Q: The target is an LpdD-like chaperone-like domain-containing protein from Turicibacter: MMQLSKLFHQHTISVKIQEIGNDLNICIFGGDEPHIGAVALGIPITLPHDPLTQTSSVSLMTVPGHKEDEFALRVARQLAKQLNKVIVVSCGIHIQDIKKEEIFQLSELLDDIINELLSVLA

The starting binder is a nanobody, numbered sequentially along its chain: QVQLVESGGGSVQAGGSLRLSCAASGKTSGTGLYGWFRQAPGKEREGVAALYPRDGSTYYADSVKGRFTVSLDNAKNTVYLQMNSLKPEDTALYYCAATNFEFDVPLKAKHYTYWGQGTQVTVSA

Backbone model:
Amino acid sequence: MMQLSKLFHQHTISVKIQEIGNDLNICIFGGDEPHIGAVALGIPITLPHDPLTQTSSVSLMTVPGHKEDEFALRVARQLAKQLNKVIVVSCGIHIQDIKKEEIFQLSELLDDIINELLSVLA
Amino acid sequence: QVQLVESGGGSVQAGGSLRLSCAASGKTSGTGLYGWFRQAPGKEREGVAALYPRDGSTYYADSVKGRFTVSLDNAKNTVYLQMNSLKPEDTALYYCAATNFEFDVPLKAKHYTYWGQGTQVTVSA
């Protein structure tokens, strides 16, 4: 097991990673009242017409009303593609009265988290 | 983003003590683990001790347990390795390392992102 914590304003965003053989089960959570809002499954694939380019297929299950679906999707897509691993992402970030600009800043933090995960797991 | 500089290495007779220091600078607030590693000539690098800055908990290789102590001075951003009851087999180049991640098995070198240049410890019989 490995984990990473990031400060976002007054909240802690936590990332916990469990290895399941070669594959990864990832939980991203934080905020004032965290609860799961999305789960994504990323599967690495090679496109039939471009065998030199690896991509990923992502399945998404959502609980309505939250931005976690975009976060779970992006993490699962990028990590499955770049690591050539099956990736499950559960995401539950809840920040009361979050503003549009704060959603953008949280999205930027997510990109930083993806890059840090890639630097350690690749 | 994190720079590590070791000091305190040297030569000592068996049974003696040394204290290594590792000054950390840069973006140290996000550090999840500090680790000490060592490499003797002709051997693979091995984990010695680790410290979790979040709660101060520590982890030791069996070969050094009870003889070595790792500690952190948050005010100075400096990690120490106190080495007591030194043996000739402790002779090695000692490295300080850091990572932003916490691992439950913290003595695997591949998990550490930032590395110092190393400081030599020589223990004579």

A: All structures and effects of sequence changes described here are computed predictions, not measurements.

Q: Binder Phe101 rests against target Met2, Leu4, Glu116, Leu117 and Val120. Binder Glu102 pairs backbones with target Gln3, and binder Thr113 grazes Val120. What is the expected outcome of Phe101His, Glu102Asp and Thr113Ser together?

A: Probably much weaker binding, with no reliable pose. Histidine is smaller and more polar than phenylalanine and may suit that largely hydrophobic patch poorly, though the other replacements could contribute.

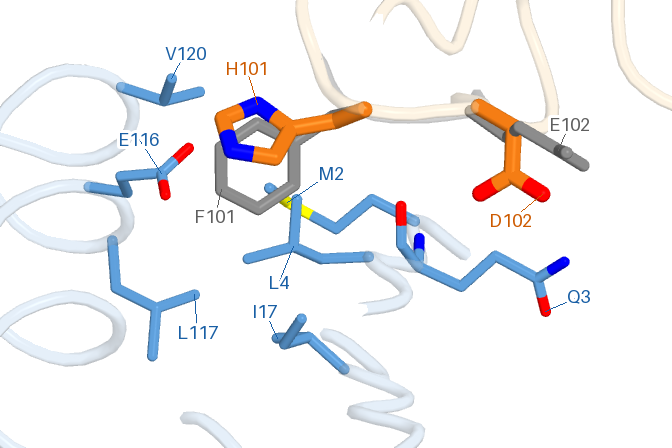
Phe101His and Glu102Asp (old side chains gray, new orange) near target Met2, Gln3, Leu4 and Val120 (blue). In every panel, a dashed line is a polar contact in that particular model; some don't hold up in repeat predictions, and the text doesn't count them.

Q: Binder Asn100 hydrogen-bonds to target Glu116. Can Asn100Pro, with Phe101Tyr and Thr113Ile, be regarded as beneficial?

A: No, the set is predicted to be very detrimental, and the binder finds no settled position. Proline removes the hydrogen-bonding amide, and tyrosine brings a hydroxyl to a greasy site. Either could be costly.

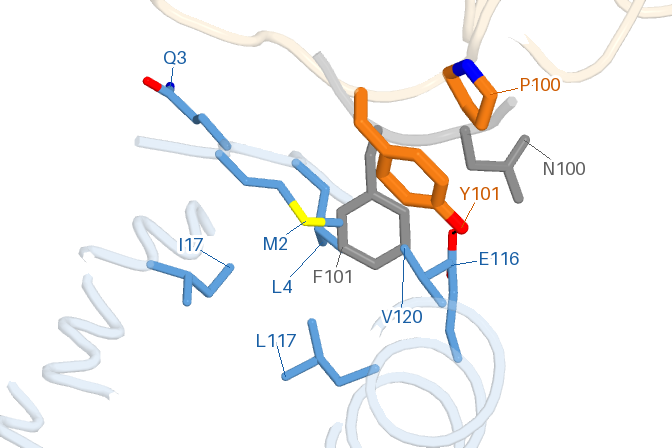
Phe101Tyr and Asn100Pro near target Leu4, Glu116 and Leu117.

Q: Binder Arg54 just brushes target Gln3. If the binder carried Arg54His, Phe101Lys and Glu102Gln, would binding get stronger?

A: No, it is expected to weaken sharply, with no dependable complex. Burying a charged lysine among the target's nonpolar side chains is a plausible cause, but this candidate does not isolate it.

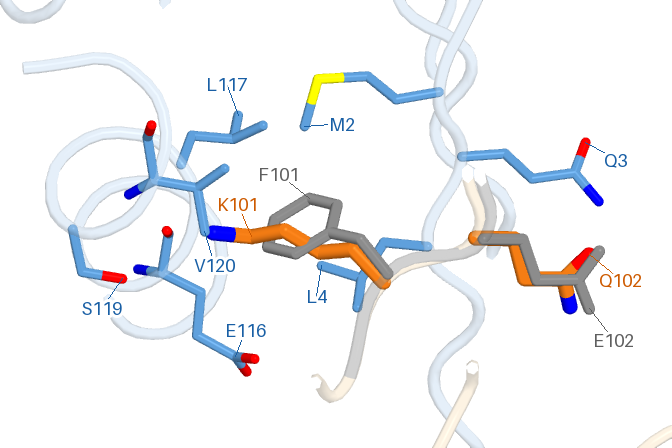
Glu102Gln and Phe101Lys near target Met2, Gln3 and Leu117.

Q: Binder Asp104 lies against target Met1 and hydrogen-bonds to its backbone. What should be expected from Asp104Asn with Glu102Asp?

A: Probably greatly diminished binding. The pose is uncertain even with Phe101 intact. Shortening one acidic side chain and neutralizing another looks conservative, yet length or charge may matter along this part of the binder's CDR3 loop.

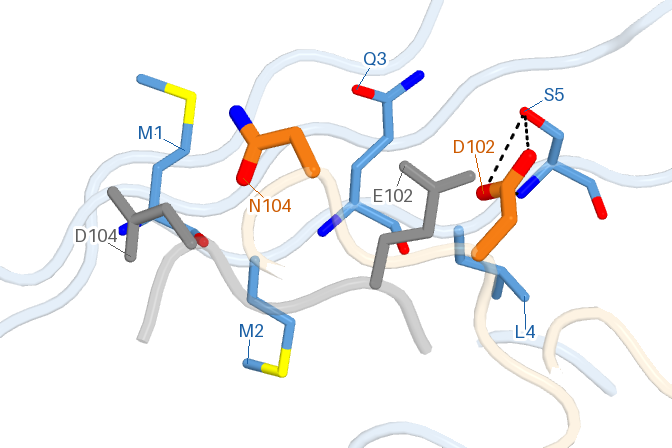
Glu102Asp and Asp104Asn beside target Met1 through Ser5.

Q: Binder Phe103 leans on target Met2. Is Phe103Met beneficial?

A: Yes, predicted binding improves, and this candidate becomes the parent, the design on which further replacements are made. Met103 still contacts target Met2. A flexible side chain may fit there more easily than a rigid ring, although the contacts alone do not explain the gain.

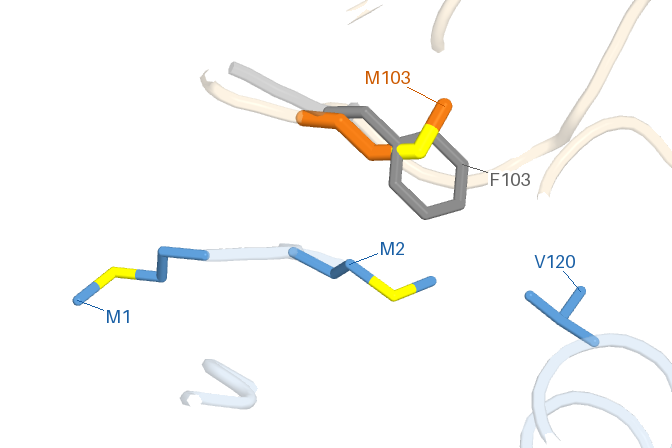
Phe103Met near target Met1, Met2 and Val120.

Q: In this parent, binder Thr31 and Arg54 make no lasting target contact. Would Thr31Ile and Arg54Tyr, with the reversal Met103Phe, strengthen binding?

A: No, modelled binding is far weaker. Phe103 again meets target Met2, while Ile31 and Tyr54 gain no steady contact. Undoing the previous gain probably accounts for some of the loss, but the contacts reveal no cause.

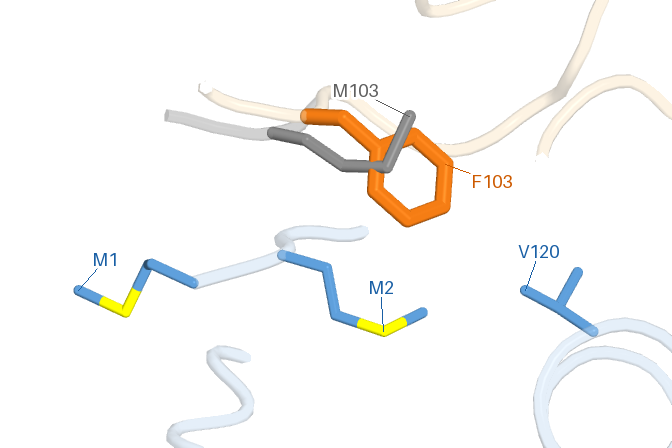
Met103Phe near target Met1, Met2 and Val120.

Q: The parent's Phe101 also reaches target Ile17, its Asp104 pairs backbones with target Met1, and its Thr113 skims target Val120. What is expected of Phe101Gln, Asp104Val and Thr113Trp?

A: Probably a severe loss of binding, with no trustworthy pose. Polar glutamine is likely a poor substitute for the ring, though valine or the bulky tryptophan could also disturb the fit.

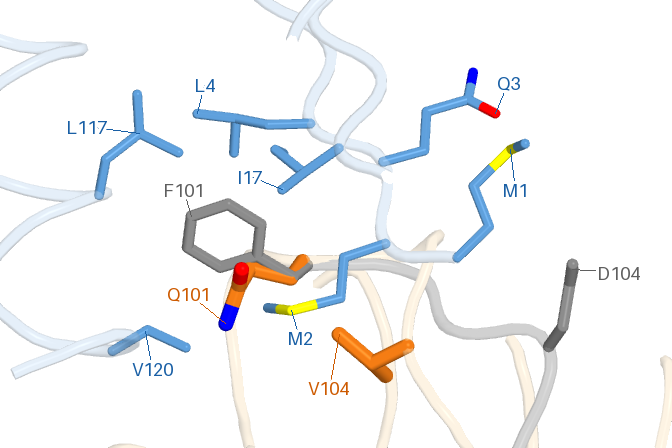
Phe101Gln and Asp104Val near target Met1, Leu4, Ile17 and Leu117.

Q: Binder Glu102 keeps its backbone hydrogen bond with target Gln3. Can Glu102Pro alone be considered helpful?

A: No, it is predicted to be highly detrimental, leaving the binder without a clear placement. Proline has no backbone NH to donate and restricts the chain's shape, so it probably disrupts pairing with the target strand that carries Gln3.

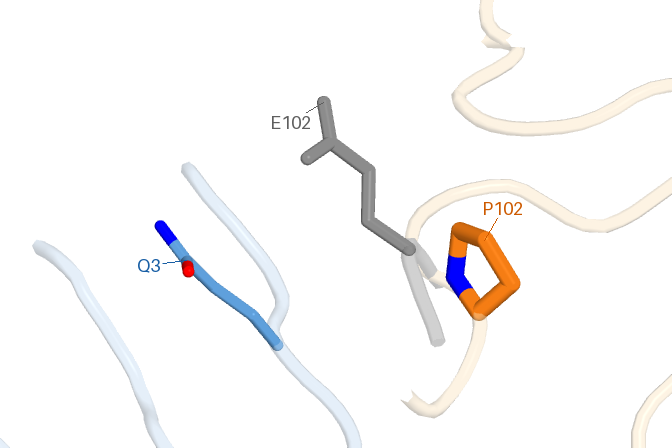
Glu102Pro beside target Gln3.

Q: Binder His111 sits against target Val120, while binder Thr28, in CDR1, has no regular target partner. Would Thr28Asn and His111Asn make binding stronger?

A: No, computed binding falls steeply, and no convincing pose emerges. Losing the ring at 111 may remove useful packing, though an indirect effect from position 28 remains possible.

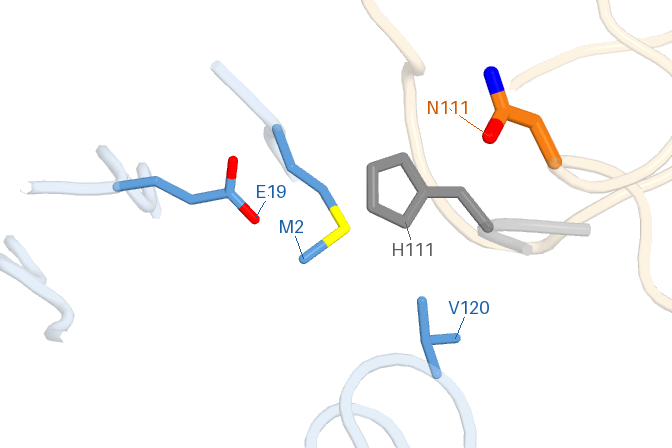
His111Asn near target Met2, Glu19 and Val120.

Q: Binder His111 and Thr113 both touch target Val120, the latter only lightly. What is the expected outcome of His111Tyr with Thr113Asn?

A: Probably improved binding, and both replacements pass into the parent. Tyr111 packs against target Met2, Glu19, Val120 and Leu121 and hydrogen-bonds to Glu19. Asn113 rests on Val120 and hydrogen-bonds to target Ser119, while binder Glu102 regains an additional hydrogen bond to target Gln3. Both new side chains seem suited to a surface where polar groups border hydrophobic ones, but their contributions cannot be separated.

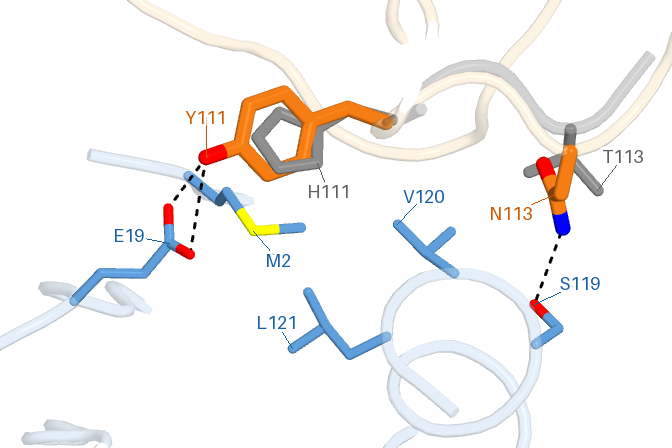
His111Tyr and Thr113Asn near target Met2, Glu19, Ser119, Val120 and Leu121.

Q: Binder Thr31 still has no consistent contact with the target. Is Thr31Val beneficial?

A: No, it is predicted to be inconsequential, so the parent keeps threonine. Valine is similar in size and also stays off the target, which likely explains the indifference.

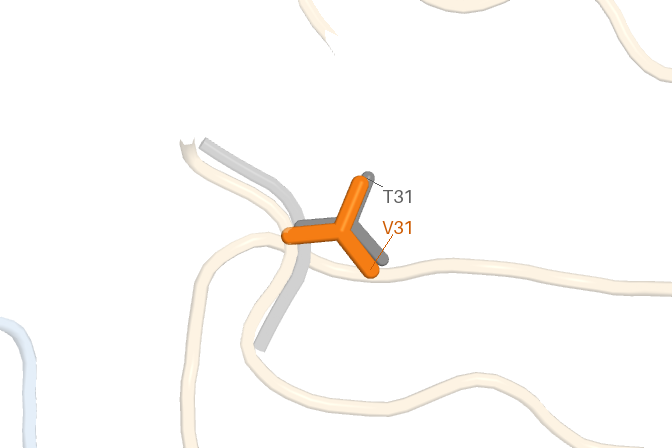
Thr31Val, with no target residue close enough to be drawn.

Q: Binder Asn100 touches and hydrogen-bonds to target Glu116, and binder Asp104 does likewise with target Met1. Would Asn100Ser and Asp104Ile tighten binding?

A: No, it is expected to weaken greatly. Ser100 keeps a hydrogen bond to Glu116 but loses the packing, and Ile104 hardly reaches Met1, forming none of aspartate's hydrogen bonds. That loosened hold on the start of the target chain may be the larger problem.

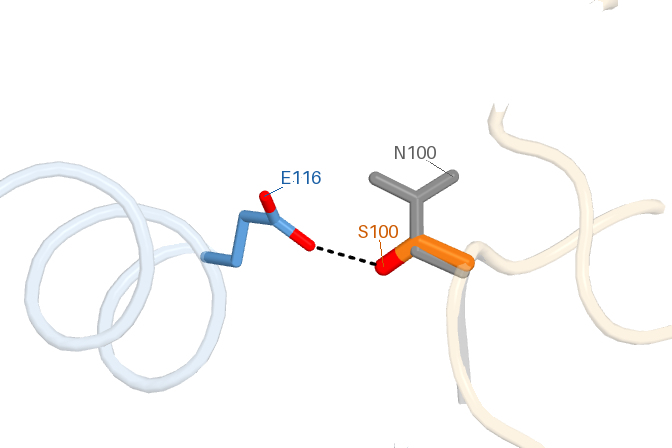
Asn100Ser beside target Glu116.

Q: Binder Thr99 grazes target Val120, and binder Tyr111 spans target Met2, Glu19, Val120 and Leu121. What is expected from Thr99Ser and Tyr111Met together with Asn100His?

A: Probably far poorer binding, with the pose left unresolved. Methionine cannot reproduce tyrosine's hydrogen bond to Glu19, and histidine may fit less well beside target Glu116. No single replacement can be blamed.

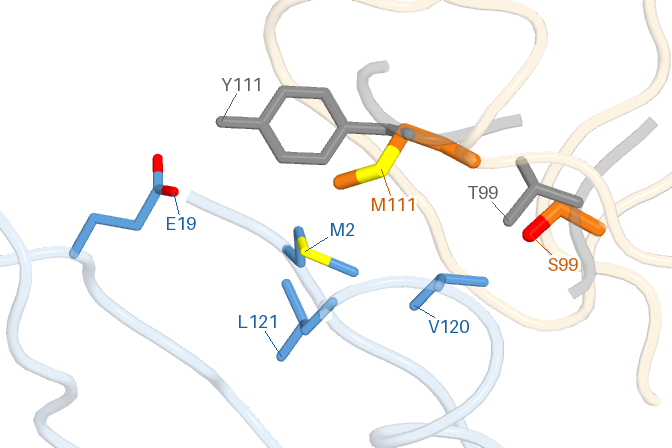
Tyr111Met and Thr99Ser near target Met2, Glu19 and Val120.

Q: Binder Phe101 still covers the hydrophobic patch, and binder Arg54 has no stable contact. Can Arg54Thr, Thr99Pro and Phe101Leu be regarded as beneficial?

A: No, they are predicted to be strongly detrimental, and no reliable complex forms. Leucine is hydrophobic but may fill the site less fully than a ring, while proline could bend the loop away from its binding shape.

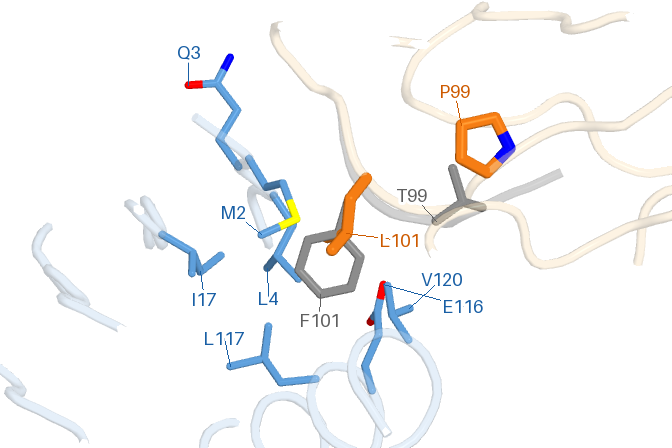
Phe101Leu and Thr99Pro near target Leu4, Ile17, Leu117 and Val120.

Q: Binder Met103 contacts target Met2, whereas binder Thr31 and Val105 have no steady partners on the target. With Thr31Val, Met103Thr and Val105Gly, would binding get stronger?

A: Yes, it is predicted to strengthen, making this candidate the parent. Thr103 only brushes target Met1 and Met2, and Val31 and Gly105 make no lasting contact. Binder Phe101 adds packing against target Gln3, but binder Asn100 loses its hydrogen bond to Glu116, and binder Tyr111 no longer packs against Val120 or Leu121.

These contacts do not readily explain the gain. Since Thr31Val alone changes little, the smaller residues at 103 and 105 may be letting the loop settle more comfortably.

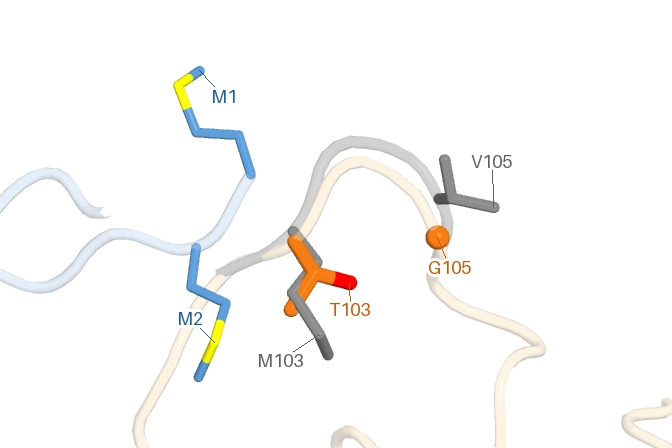
Met103Thr and Val105Gly near target Met1 and Met2.

Q: Binder Asn113 hydrogen-bonds to target Ser119 and lies against both Ser119 and Val120. What is the expected outcome of Asn113Phe?

A: Probably much diminished binding. Phe113 keeps only the Val120 contact, and the interface shifts. Binder Phe101 trades target Glu116 for Leu121, and binder Glu102 loses a hydrogen bond to Gln3. New hydrogen bonds, from binder Asn100 to target Glu116 and from binder Tyr111 to the target Met1 backbone, do not compensate. Position 113 appears to favor a compact polar group that can bond to Ser119.

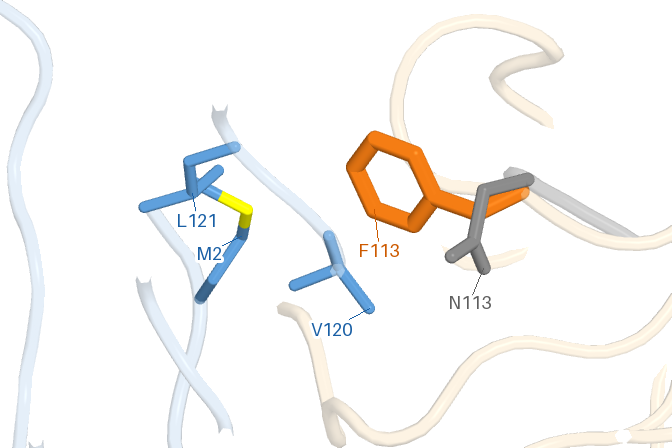
Asn113Phe near target Met2, Val120 and Leu121.

Q: Binder Thr103 makes only glancing contact with target Met1 and Met2. Is Thr103Phe beneficial?

A: No, it is predicted to be detrimental. Phe103 packs against Met2, and binder Asn100 recovers its bond to target Glu116. However, binder Phe101 loses its packing against Gln3, and binder Asp104 loses both packing against Met1 and a hydrogen bond to that residue's backbone. The ring may gain its own contact at its neighbors' expense.

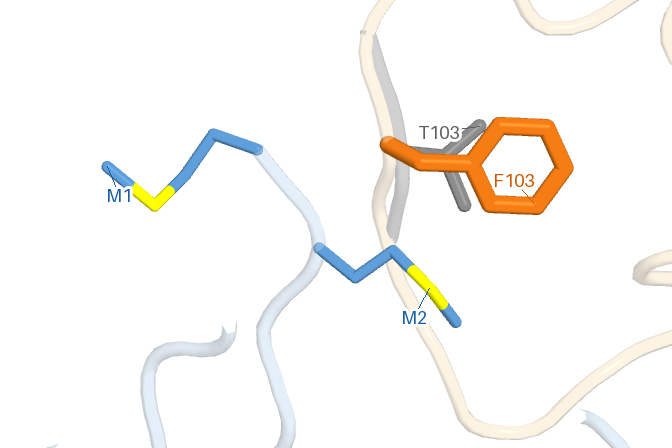
Thr103Phe near target Met1 and Met2.

Q: Which design comes out best overall?

A: The one carrying Thr31Val, Phe103Thr, Val105Gly, His111Tyr and Thr113Asn relative to the start. It has a confidently modelled interface and is predicted to bind far better than the starting nanobody.

Its sequence is: QVQLVESGGGSVQAGGSLRLSCAASGKTSGVGLYGWFRQAPGKEREGVAALYPRDGSTYYADSVKGRFTVSLDNAKNTVYLQMNSLKPEDTALYYCAATNFETDGPLKAKYYNYWGQGTQVTVSA

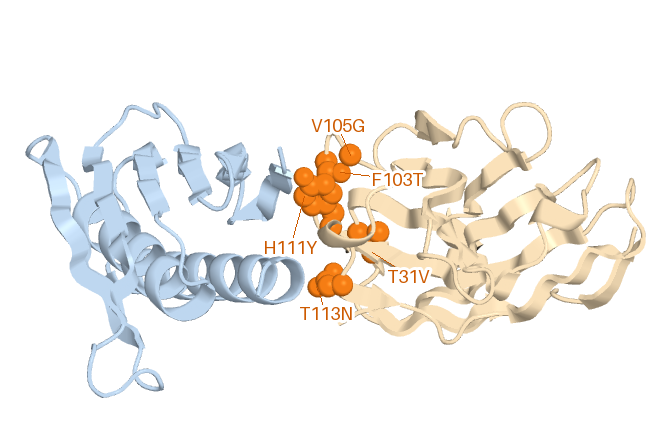
The whole final complex, with the target pale blue, the binder pale orange and side chains that differ from the start as orange spheres.

Q: What does this target want from a binder?

A: The predictions favor a CDR3 that pairs with the beginning of the target chain and covers the hydrophobic patch between its strands and helix. They favor phenylalanine at binder position 101, against target Met2, Leu4, Ile17, Leu117 and Val120. Every candidate replacing it fares much worse, though none changes it alone. Binder Glu102 and Asp104 supply backbone pairing with target Gln3 and Met1, and both appear worth keeping.

Around that core, the favored design has Lys110 forming a salt bridge with target Glu19, Tyr111 offering a ring to target Met2 and a hydrogen bond to Glu19, and Asn113 bonding to target Ser119. At binder position 103, methionine or threonine is preferred to phenylalanine, with threonine accompanied by Gly105.

The clearest things the predictions disfavor are proline at 102 and phenylalanine at 103 or 113, where extra hydrophobic bulk seems to cost more than it adds.